# Side-chain substitutions in an antibody Fv directed at HPr

The starting design was an antibody Fv, a pairing of VH and VL domains, for which modelling found no reliable position on its target. That target was the phosphocarrier protein HPr from Clostridiaceae. All structures and binding outcomes described here were computed, and none was tested by experiment.

Target sequence: MIRKEFVIRNELGLHSRAAALFVKTTNKFMSDIFIERQDEKVNAKSIMGIMALGISKNSKITIVIDGPDEMEAIKALEKVINEDLLNL

Starting design: VH: QVQLVQSGAEVKKPGSSVKVSCKASGGTLSDYLISWVRQAPGQGLEWMGGIITFADFTNYAQKFQGRVTITADESTSTAYMELSSLRSEDTAVYYCARDTSILSGEDALYIWGQGTMVTVSS VL: DIQMTQSPSTLSASVGDRVTITCRASQSIYSPLAWYQQKPGKAPKLLIYKASTLESGVPSRFSGSGSGTEFTLTISSLQPDDFATYYCQQGYNFAYTFGGGTKVEIK

Folding the sequences together gives this model.
Amino acid sequence: MIRKEFVIRNELGLHSRAAALFVKTTNKFMSDIFIERQDEKVNAKSIMGIMALGISKNSKITIVIDGPDEMEAIKALEKVINEDLLNL
Amino acid sequence: QVQLVQSGAEVKKPGSSVKVSCKASGGTLSDYLISWVRQAPGQGLEWMGGIITFADFTNYAQKFQGRVTITADESTSTAYMELSSLRSEDTAVYYCARDTSILSGEDALYIWGQGTMVTVSS
Amino acid sequence: DIQMTQSPSTLSASVGDRVTITCRASQSIYSPLAWYQQKPGKAPKLLIYKASTLESGVPSRFSGSGSGTEFTLTISSLQPDDFATYYCQQGYNFAYTFGGGTKVEIK
């Protein structure tokens, strides 16, 4: 199990096309992927769940990954959050 | 009061295409996932794909990948599903359905259109 | 795609009976599981979402339970209006899938 904190820096946060790209990435992996926020654990593979969180630019989020490909998943998510979302 | 009103029944020949419309009345398609679900006579429900219009984001079930195209026109609050290379097995009722509000995040199809019968016969 | 296996495919029961319908997922989906009722010639109607949350206006005799891979829909006391086909649907990922359906027939 991997837990890592991220700061969301792209203009859209996790809304619109940014949410779509994020969820496309999470759905590539067998591992379970969650965003932890306050007292809630939200399924990061659900486009509706991600959009409902209302994650804006400059938000801090914790991503929890648990499964057989968790190392590949965290690397892919680091790239999406820190690089790909910024180029939308 | 939001209603999804679909276009009328169609009879098609094998090898052709069909395009079914789904208009939101008393509401909007924005901020929602619109799904297309079909049901062959006497059979179960089959999710075909969905679209979030403002994100221009679509996904399709593997079974329909390459034959189905889902689009939307926000100015008319209308979604469309086009299925190509029709065959007799595509004879079904085709539903559009709107997910619950994006604010709720519930991943369930709350509002359904009345259905559109598409008959594929030689 | 996640496979949803629904059982039984057909169920005969009398008014007043307790009816239980089961869905199993091919992998853990946690709790985004919906149940629908469909009557002949009609569109499906949402009964339950998030495995156990009853949709507004749905009678309290309907309940849902389960998480992970196994889910149940229960009708505590079957009524004449409950004669219908029931479907589960997973919403875990952006490729929804339905169970094969359970037709509830009155004995």

Residues are numbered sequentially along each chain, not by an antibody numbering scheme. Each candidate was made from, and compared with, the parent sequence, meaning the best design up to that point.

## 1. VH p.Leu33Met

The binder bearing VH p.Leu33Met, in CDR-H1, was predicted to engage HPr less tightly than the parent sequence. Methionine is about as hydrophobic as leucine but is unbranched and more flexible. Neither design had a dependable pose, so no contact could be blamed, and leucine was retained.

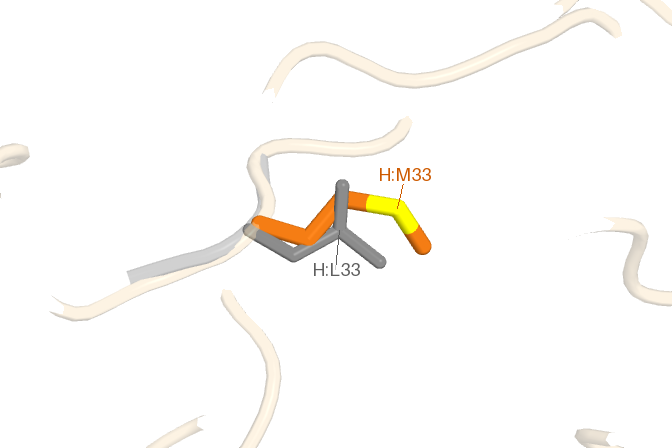
VH p.Leu33Met, with the old binder laid onto the new pose and no target residue near enough to draw; close-ups show old side chains in gray, new ones in orange and target residues in blue. Each close-up shows one of several predicted models, with close polar atoms joined by dashes; the discussion ignores those that don't recur across predictions.

## 2. VH p.Gly105Leu

The model suggested that VH p.Gly105Leu, in CDR-H3, hindered recognition of HPr. Glycine permits backbone conformations that leucine disfavors, and the loop may have needed that freedom. With both poses uncertain, this remained conjecture. Glycine stayed.

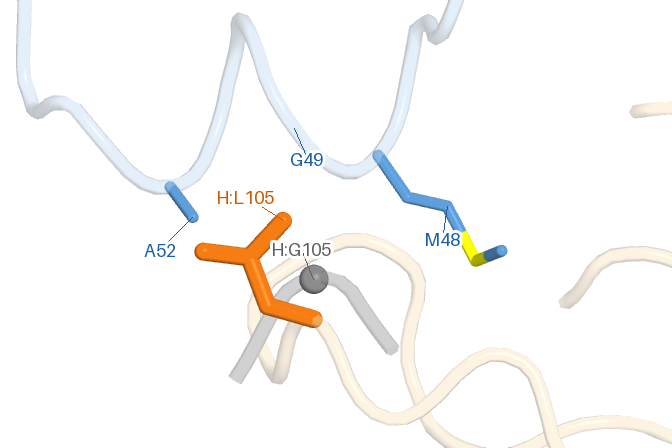
VH p.Gly105Leu with HPr Met48, Gly49 and Ala52.

## 3. VH p.Glu106Ile + VL p.Pro32Tyr

The predicted effect of VH p.Glu106Ile + VL p.Pro32Tyr was favorable for binding. Where the parent sequence had no settled pose, this candidate had one. VH Ile106, in CDR-H3, grazed HPr Met48, while VL Tyr32, in CDR-L1, lay against HPr Asn43.

Removing a charge near a methionine could have helped, as could freeing a loop from proline, but this comparison could not separate the two. Both substitutions were carried forward.

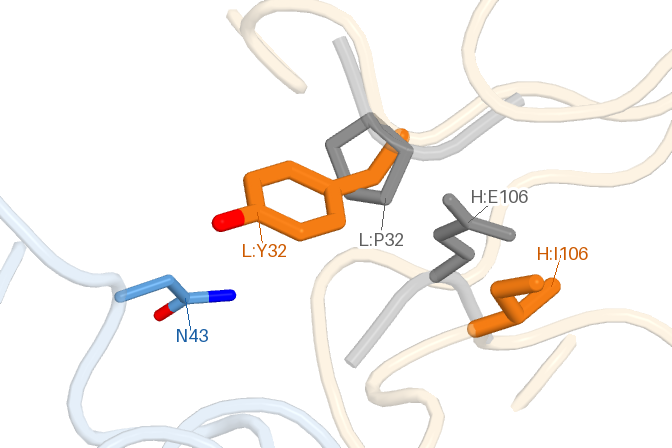
VL p.Pro32Tyr + VH p.Glu106Ile with HPr Asn43.

## 4. VH p.Asp107Ala

The binder with VH p.Asp107Ala, in CDR-H3, was predicted to underperform the parent sequence. The aspartate had formed a hydrogen bond to HPr Ser46 and rested against HPr Met48. Alanine cannot form that side-chain bond, and it met HPr Arg17 instead as the pose shifted. VL Phe94 also lost its backbone hydrogen bond to HPr Asn27.

The aspartate therefore appeared to help fix the orientation of the whole Fv, and it was kept.

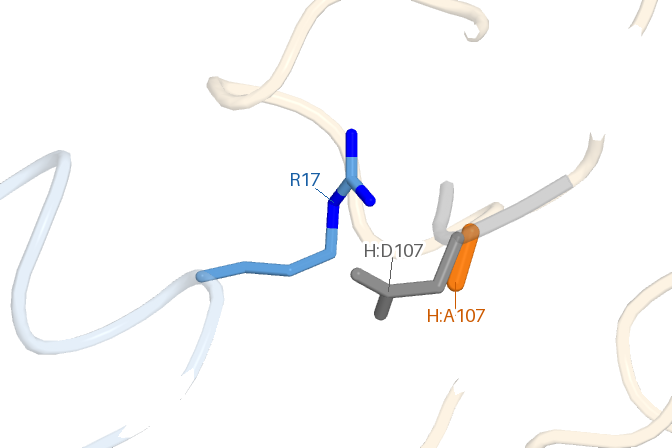
VH p.Asp107Ala with HPr Arg17, the old binder laid onto the new pose.

## 5. VH p.Leu103Tyr

With VH p.Leu103Tyr, in CDR-H3, predicted affinity went up. Tyrosine, like leucine before it, only brushed HPr Met51 and Ala52. The new contacts arose in CDR-H2, where VH Phe54 gained a backbone hydrogen bond to HPr Ser16, VH Ala55 settled against the same serine, and VH Asp56 met HPr Arg17.

The larger aromatic side chain may have acted indirectly by adjusting how the loops were seated. This candidate became the parent sequence.

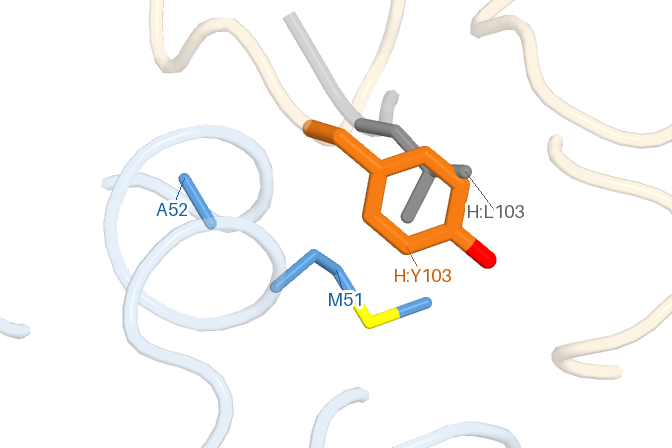
VH p.Leu103Tyr with HPr Met51 and Ala52.

## 6. VH p.Asp31Asn

The binder bearing VH p.Asp31Asn, in CDR-H1, was expected to hold HPr less tightly than the parent sequence. Neither residue made a lasting contact with the target, yet the backbone hydrogen bond from VH Phe54 to HPr Ser16 disappeared, along with the contact between VH Asp56 and HPr Arg17.

The substitution removed a negative charge with little change in shape. That charge may have supported the neighboring loop, although the contacts did not show how. Aspartate was retained.

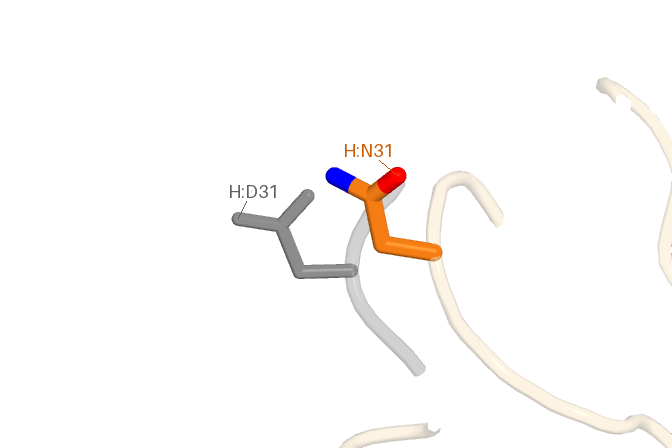
VH p.Asp31Asn, with no target residue close enough to be drawn.

## 7. VH p.Phe57Ile

Modelling indicated that VH p.Phe57Ile, in CDR-H2, impaired recognition. The phenylalanine ring had spanned HPr Ala20, Lys24 and Ile47, all helical residues. Isoleucine kept the first two contacts but no longer reached HPr Ile47, and the hold of VH residues 54 to 56 on HPr Ser16 and Arg17 loosened.

Hydrophobicity alone seemed insufficient at a site that suited a broad, flat side chain. The substitution was discarded.

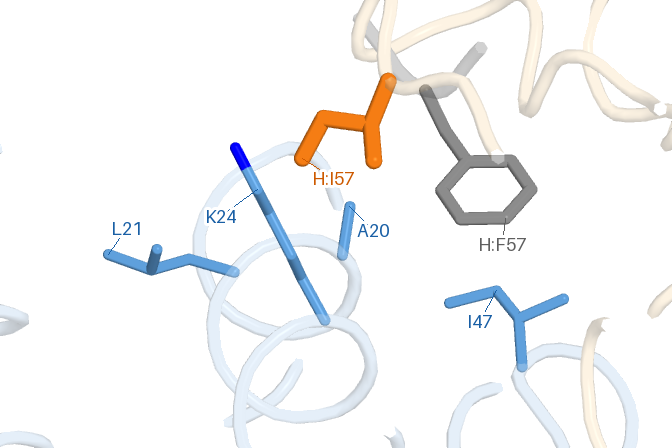
VH p.Phe57Ile with HPr Ala20, Leu21, Lys24 and Ile47.

## 8. VH p.Leu33Ala

The computed effect of VH p.Leu33Ala was unfavorable for binding. In the parent sequence, this CDR-H1 leucine now packed against HPr Met48, which the methyl group of alanine scarcely reached. VH Phe54 lost its backbone bond to HPr Ser16, and VH Asp56 parted from HPr Arg17.

Methionine had also fared worse here, albeit in a design without a firm pose. Together the results suggested that both the size and the branched shape of leucine mattered, and it stayed.

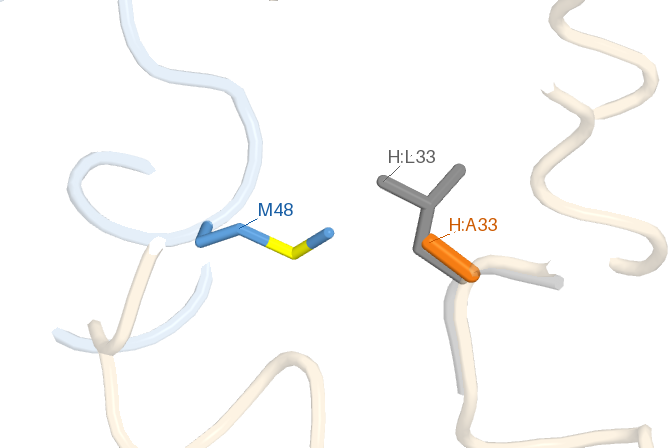
VH p.Leu33Ala with HPr Met48.

## 9. VL p.Tyr30Arg

The binder with VL p.Tyr30Arg, in CDR-L1, fell far below the parent sequence in predicted binding. Tyrosine had formed a hydrogen bond to HPr Asp32 and lain against both that residue and HPr Phe34, on a β-strand. With arginine, the model could no longer place the Fv reliably.

Arginine might seem a natural partner for aspartate, but charge apparently could not replace a rigid ring that offered packing and a hydroxyl group together. Tyrosine was kept.

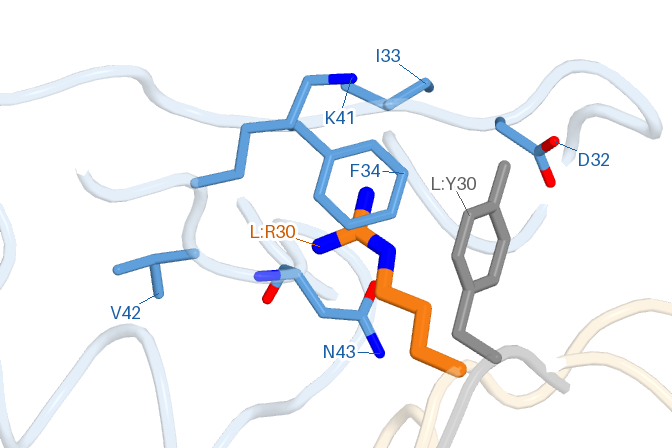
VL p.Tyr30Arg laid onto the earlier design's pose, with HPr Asp32, Phe34, Asn43 and neighboring residues.

## 10. VL p.Tyr32Pro

Predicted affinity went down with VL p.Tyr32Pro, which restored the original CDR-L1 residue. The tyrosine's contact with HPr Asn43 gave way to no persistent contact, and VH Asp56 again left HPr Arg17.

This reversion isolated one half of candidate 3 and showed that tyrosine was preferred to proline in this background. It did not establish whether the ring was useful or the constrained backbone of proline was harmful. The parent sequence was unchanged.

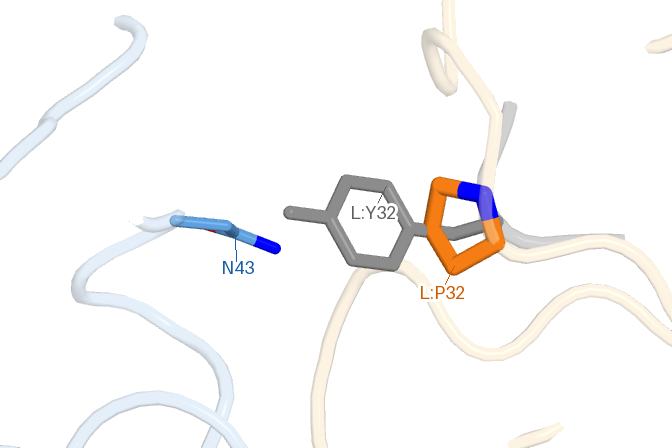
VL p.Tyr32Pro with HPr Asn43.

## 11. VL p.Tyr92Ile

The binder bearing VL p.Tyr92Ile, in CDR-L3, was predicted to engage HPr far less tightly than the parent sequence. The tyrosine had made a hydrogen bond to HPr Asp32 and a backbone hydrogen bond to HPr Asn43, while packing against HPr Asn43 and Lys45. The isoleucine candidate had no trustworthy pose.

Isoleucine lacks both the reach and the hydroxyl of tyrosine. Two VL tyrosines thus converged on HPr Asp32, and each appeared to be an anchor. The substitution was dropped.

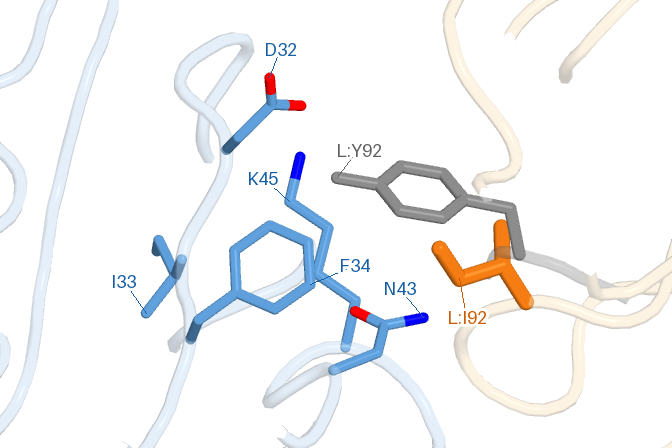
VL p.Tyr92Ile laid onto the earlier design's pose, with HPr Asp32, Phe34, Asn43 and Lys45 among the residues drawn.

## 12. VL p.Asn93Arg

The model suggested that VL p.Asn93Arg, in CDR-L3, enhanced recognition. Asparagine had made only glancing contact with HPr Asn27 and Lys45. The longer arginine formed hydrogen bonds to the backbone of HPr Asn27 and Phe29, where a helix gives way to a loop, and lay along HPr Lys45.

This brought two positive charges close together, and packing was lost between VH Asp107 and HPr Met48 and between VL Tyr92 and HPr Lys45. Backbone carbonyls are good acceptors for a guanidinium group, however, and the new bonds probably outweighed those costs. Arginine was carried forward.

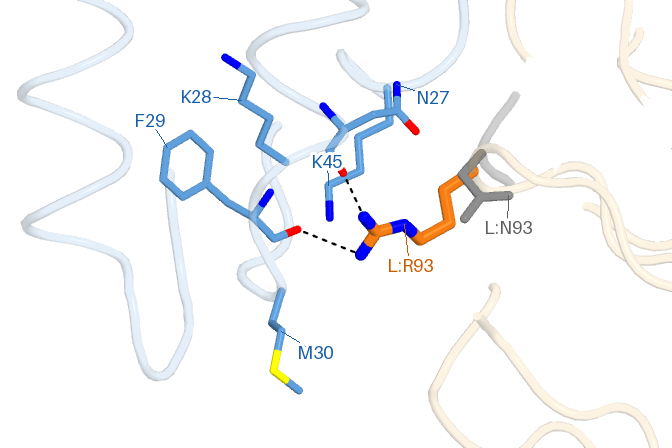
VL p.Asn93Arg with HPr Asn27, Lys28, Phe29, Met30 and Lys45.

## 13. VH p.Thr58Ile + VH p.Asp107Tyr

The predicted effect of VH p.Thr58Ile + VH p.Asp107Tyr was strongly unfavorable. In CDR-H2, the threonine had lightly touched HPr Lys24, and in CDR-H3, the aspartate had bonded to HPr Ser46. After the double substitution, no reliable pose remained.

Replacing a compact hydrogen-bond acceptor with a bulky ring was a plausible cause, consistent with candidate 4, but a contribution from the isoleucine could not be excluded. Neither substitution was kept.

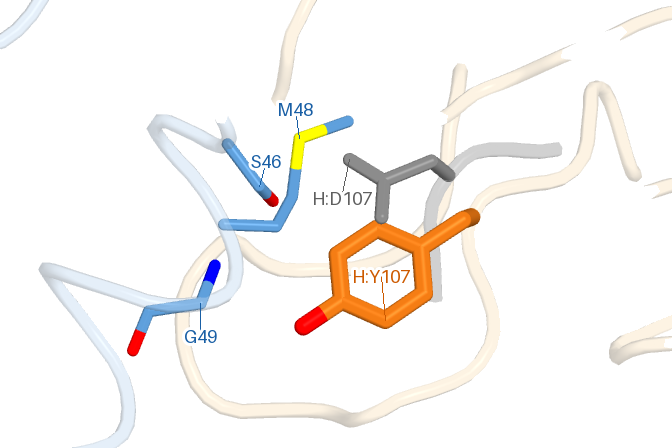
VH p.Asp107Tyr laid onto the earlier design's pose, with HPr Ser46, Met48 and Gly49.

## 14. VL p.Tyr32Glu

The binder with VL p.Tyr32Glu, in CDR-L1, was predicted to outbind the parent sequence. Tyrosine had rested on HPr Asn43, whereas glutamate made no lasting contact with the target, so the contacts did not explain the gain.

The ring was evidently dispensable. Since tyrosine had beaten proline and glutamate now beat tyrosine, the earlier penalty may have come from proline's restriction of the loop. Glutamate entered the parent sequence.

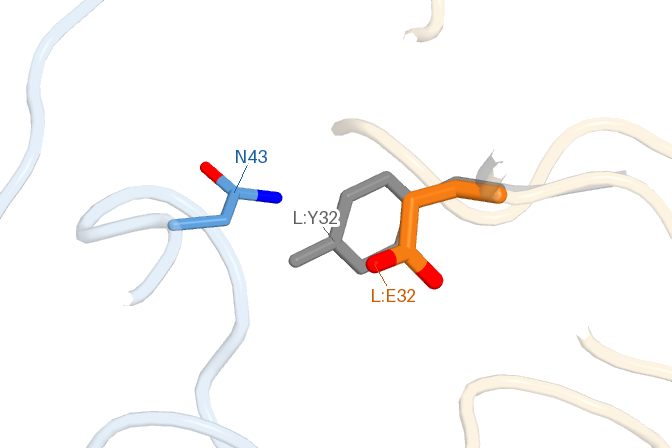
VL p.Tyr32Glu with HPr Asn43.

## 15. VH p.Phe54Gln

Predicted affinity stayed about level with VH p.Phe54Gln, in CDR-H2. Glutamine gave up the packing of phenylalanine against HPr Ser16 and Met51 but preserved the backbone hydrogen bond to HPr Ser16.

A main-chain bond can survive a change of side chain, and here it seemed to matter more than the ring. With no clear gain, phenylalanine was retained.

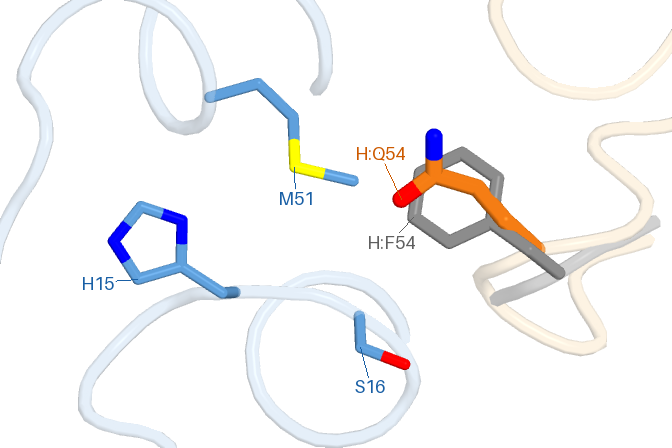
VH p.Phe54Gln with HPr His15, Ser16 and Met51.

## 16. VH p.Ile52Thr

The binder bearing VH p.Ile52Thr, in CDR-H2, was expected to engage HPr much less tightly than the parent sequence. Isoleucine had packed against HPr Ile47, which threonine hardly touched. VH Phe57 picked up a contact with HPr Val23, but VH Phe54 no longer packed on HPr Ser16, nor VH Asp56 on HPr Arg17.

Both side chains are β-branched, but threonine is shorter and polar. It probably left a hydrophobic contact underfilled and unsettled the loop. Isoleucine stayed.

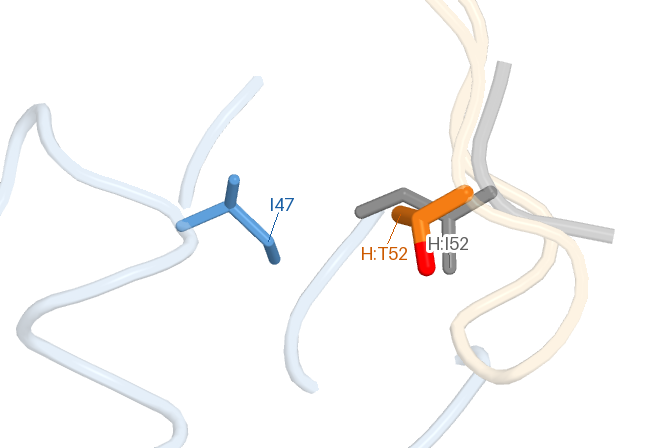
VH p.Ile52Thr with HPr Ile47.

## The final design

The best design was candidate 14, which differed from the start by VH p.Leu103Tyr + VH p.Glu106Ile + VL p.Pro32Glu + VL p.Asn93Arg. Its predicted binding was far better than that of the starting design, and its interface was modelled with confidence.

Final sequence: VH: QVQLVQSGAEVKKPGSSVKVSCKASGGTLSDYLISWVRQAPGQGLEWMGGIITFADFTNYAQKFQGRVTITADESTSTAYMELSSLRSEDTAVYYCARDTSIYSGIDALYIWGQGTMVTVSS VL: DIQMTQSPSTLSASVGDRVTITCRASQSIYSELAWYQQKPGKAPKLLIYKASTLESGVPSRFSGSGSGTEFTLTISSLQPDDFATYYCQQGYRFAYTFGGGTKVEIK

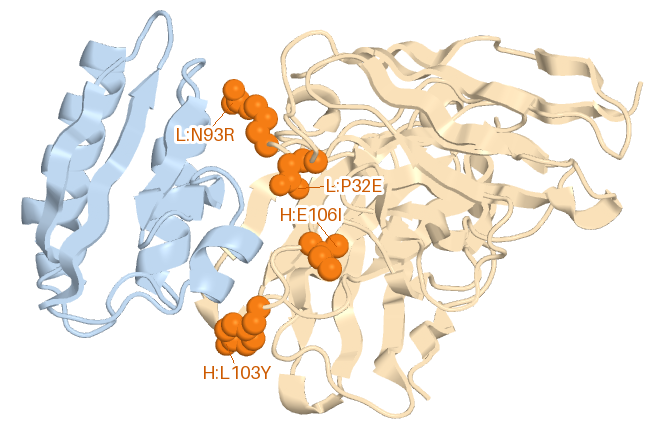
The final complex, with HPr in pale blue, the Fv in pale orange and side chains that differ from the start as orange spheres.

## What the predictions favored against HPr

On the helical patch formed by HPr Ile47, Met48 and Met51, the predictions favored substantial nonpolar side chains. VH Ile52 met the first, VH Leu33 the second and VH Tyr103 the third, with VH Ile102 touching both methionines. Nearby, they favored an aromatic VH Phe57 over HPr Ala20 and Lys24, and a compact acceptor, VH Asp107, at HPr Ser46. VH position 54 bonded to HPr Ser16 through its backbone and tolerated a polar side chain.

On the VL side, they favored tyrosines at positions 30 and 92, each pairing ring contacts with a hydrogen bond to HPr Asp32. A long donor, VL Arg93, suited the backbone of HPr Asn27 and Phe29, beside the backbone bond from VL Phe94 to HPr Asn27. Glutamate was the best residue tried at VL position 32, despite making no steady contact.

The changes to avoid, according to the predictions, were smaller or more polar residues against the hydrophobic patch, replacement of either anchoring tyrosine, and removal of the VH aspartates at 31 or 107. Proline at VL position 32 was also disfavored, as were methionine at VH position 33 and leucine at VH position 105, though these last two were tested only before a reliable pose had emerged.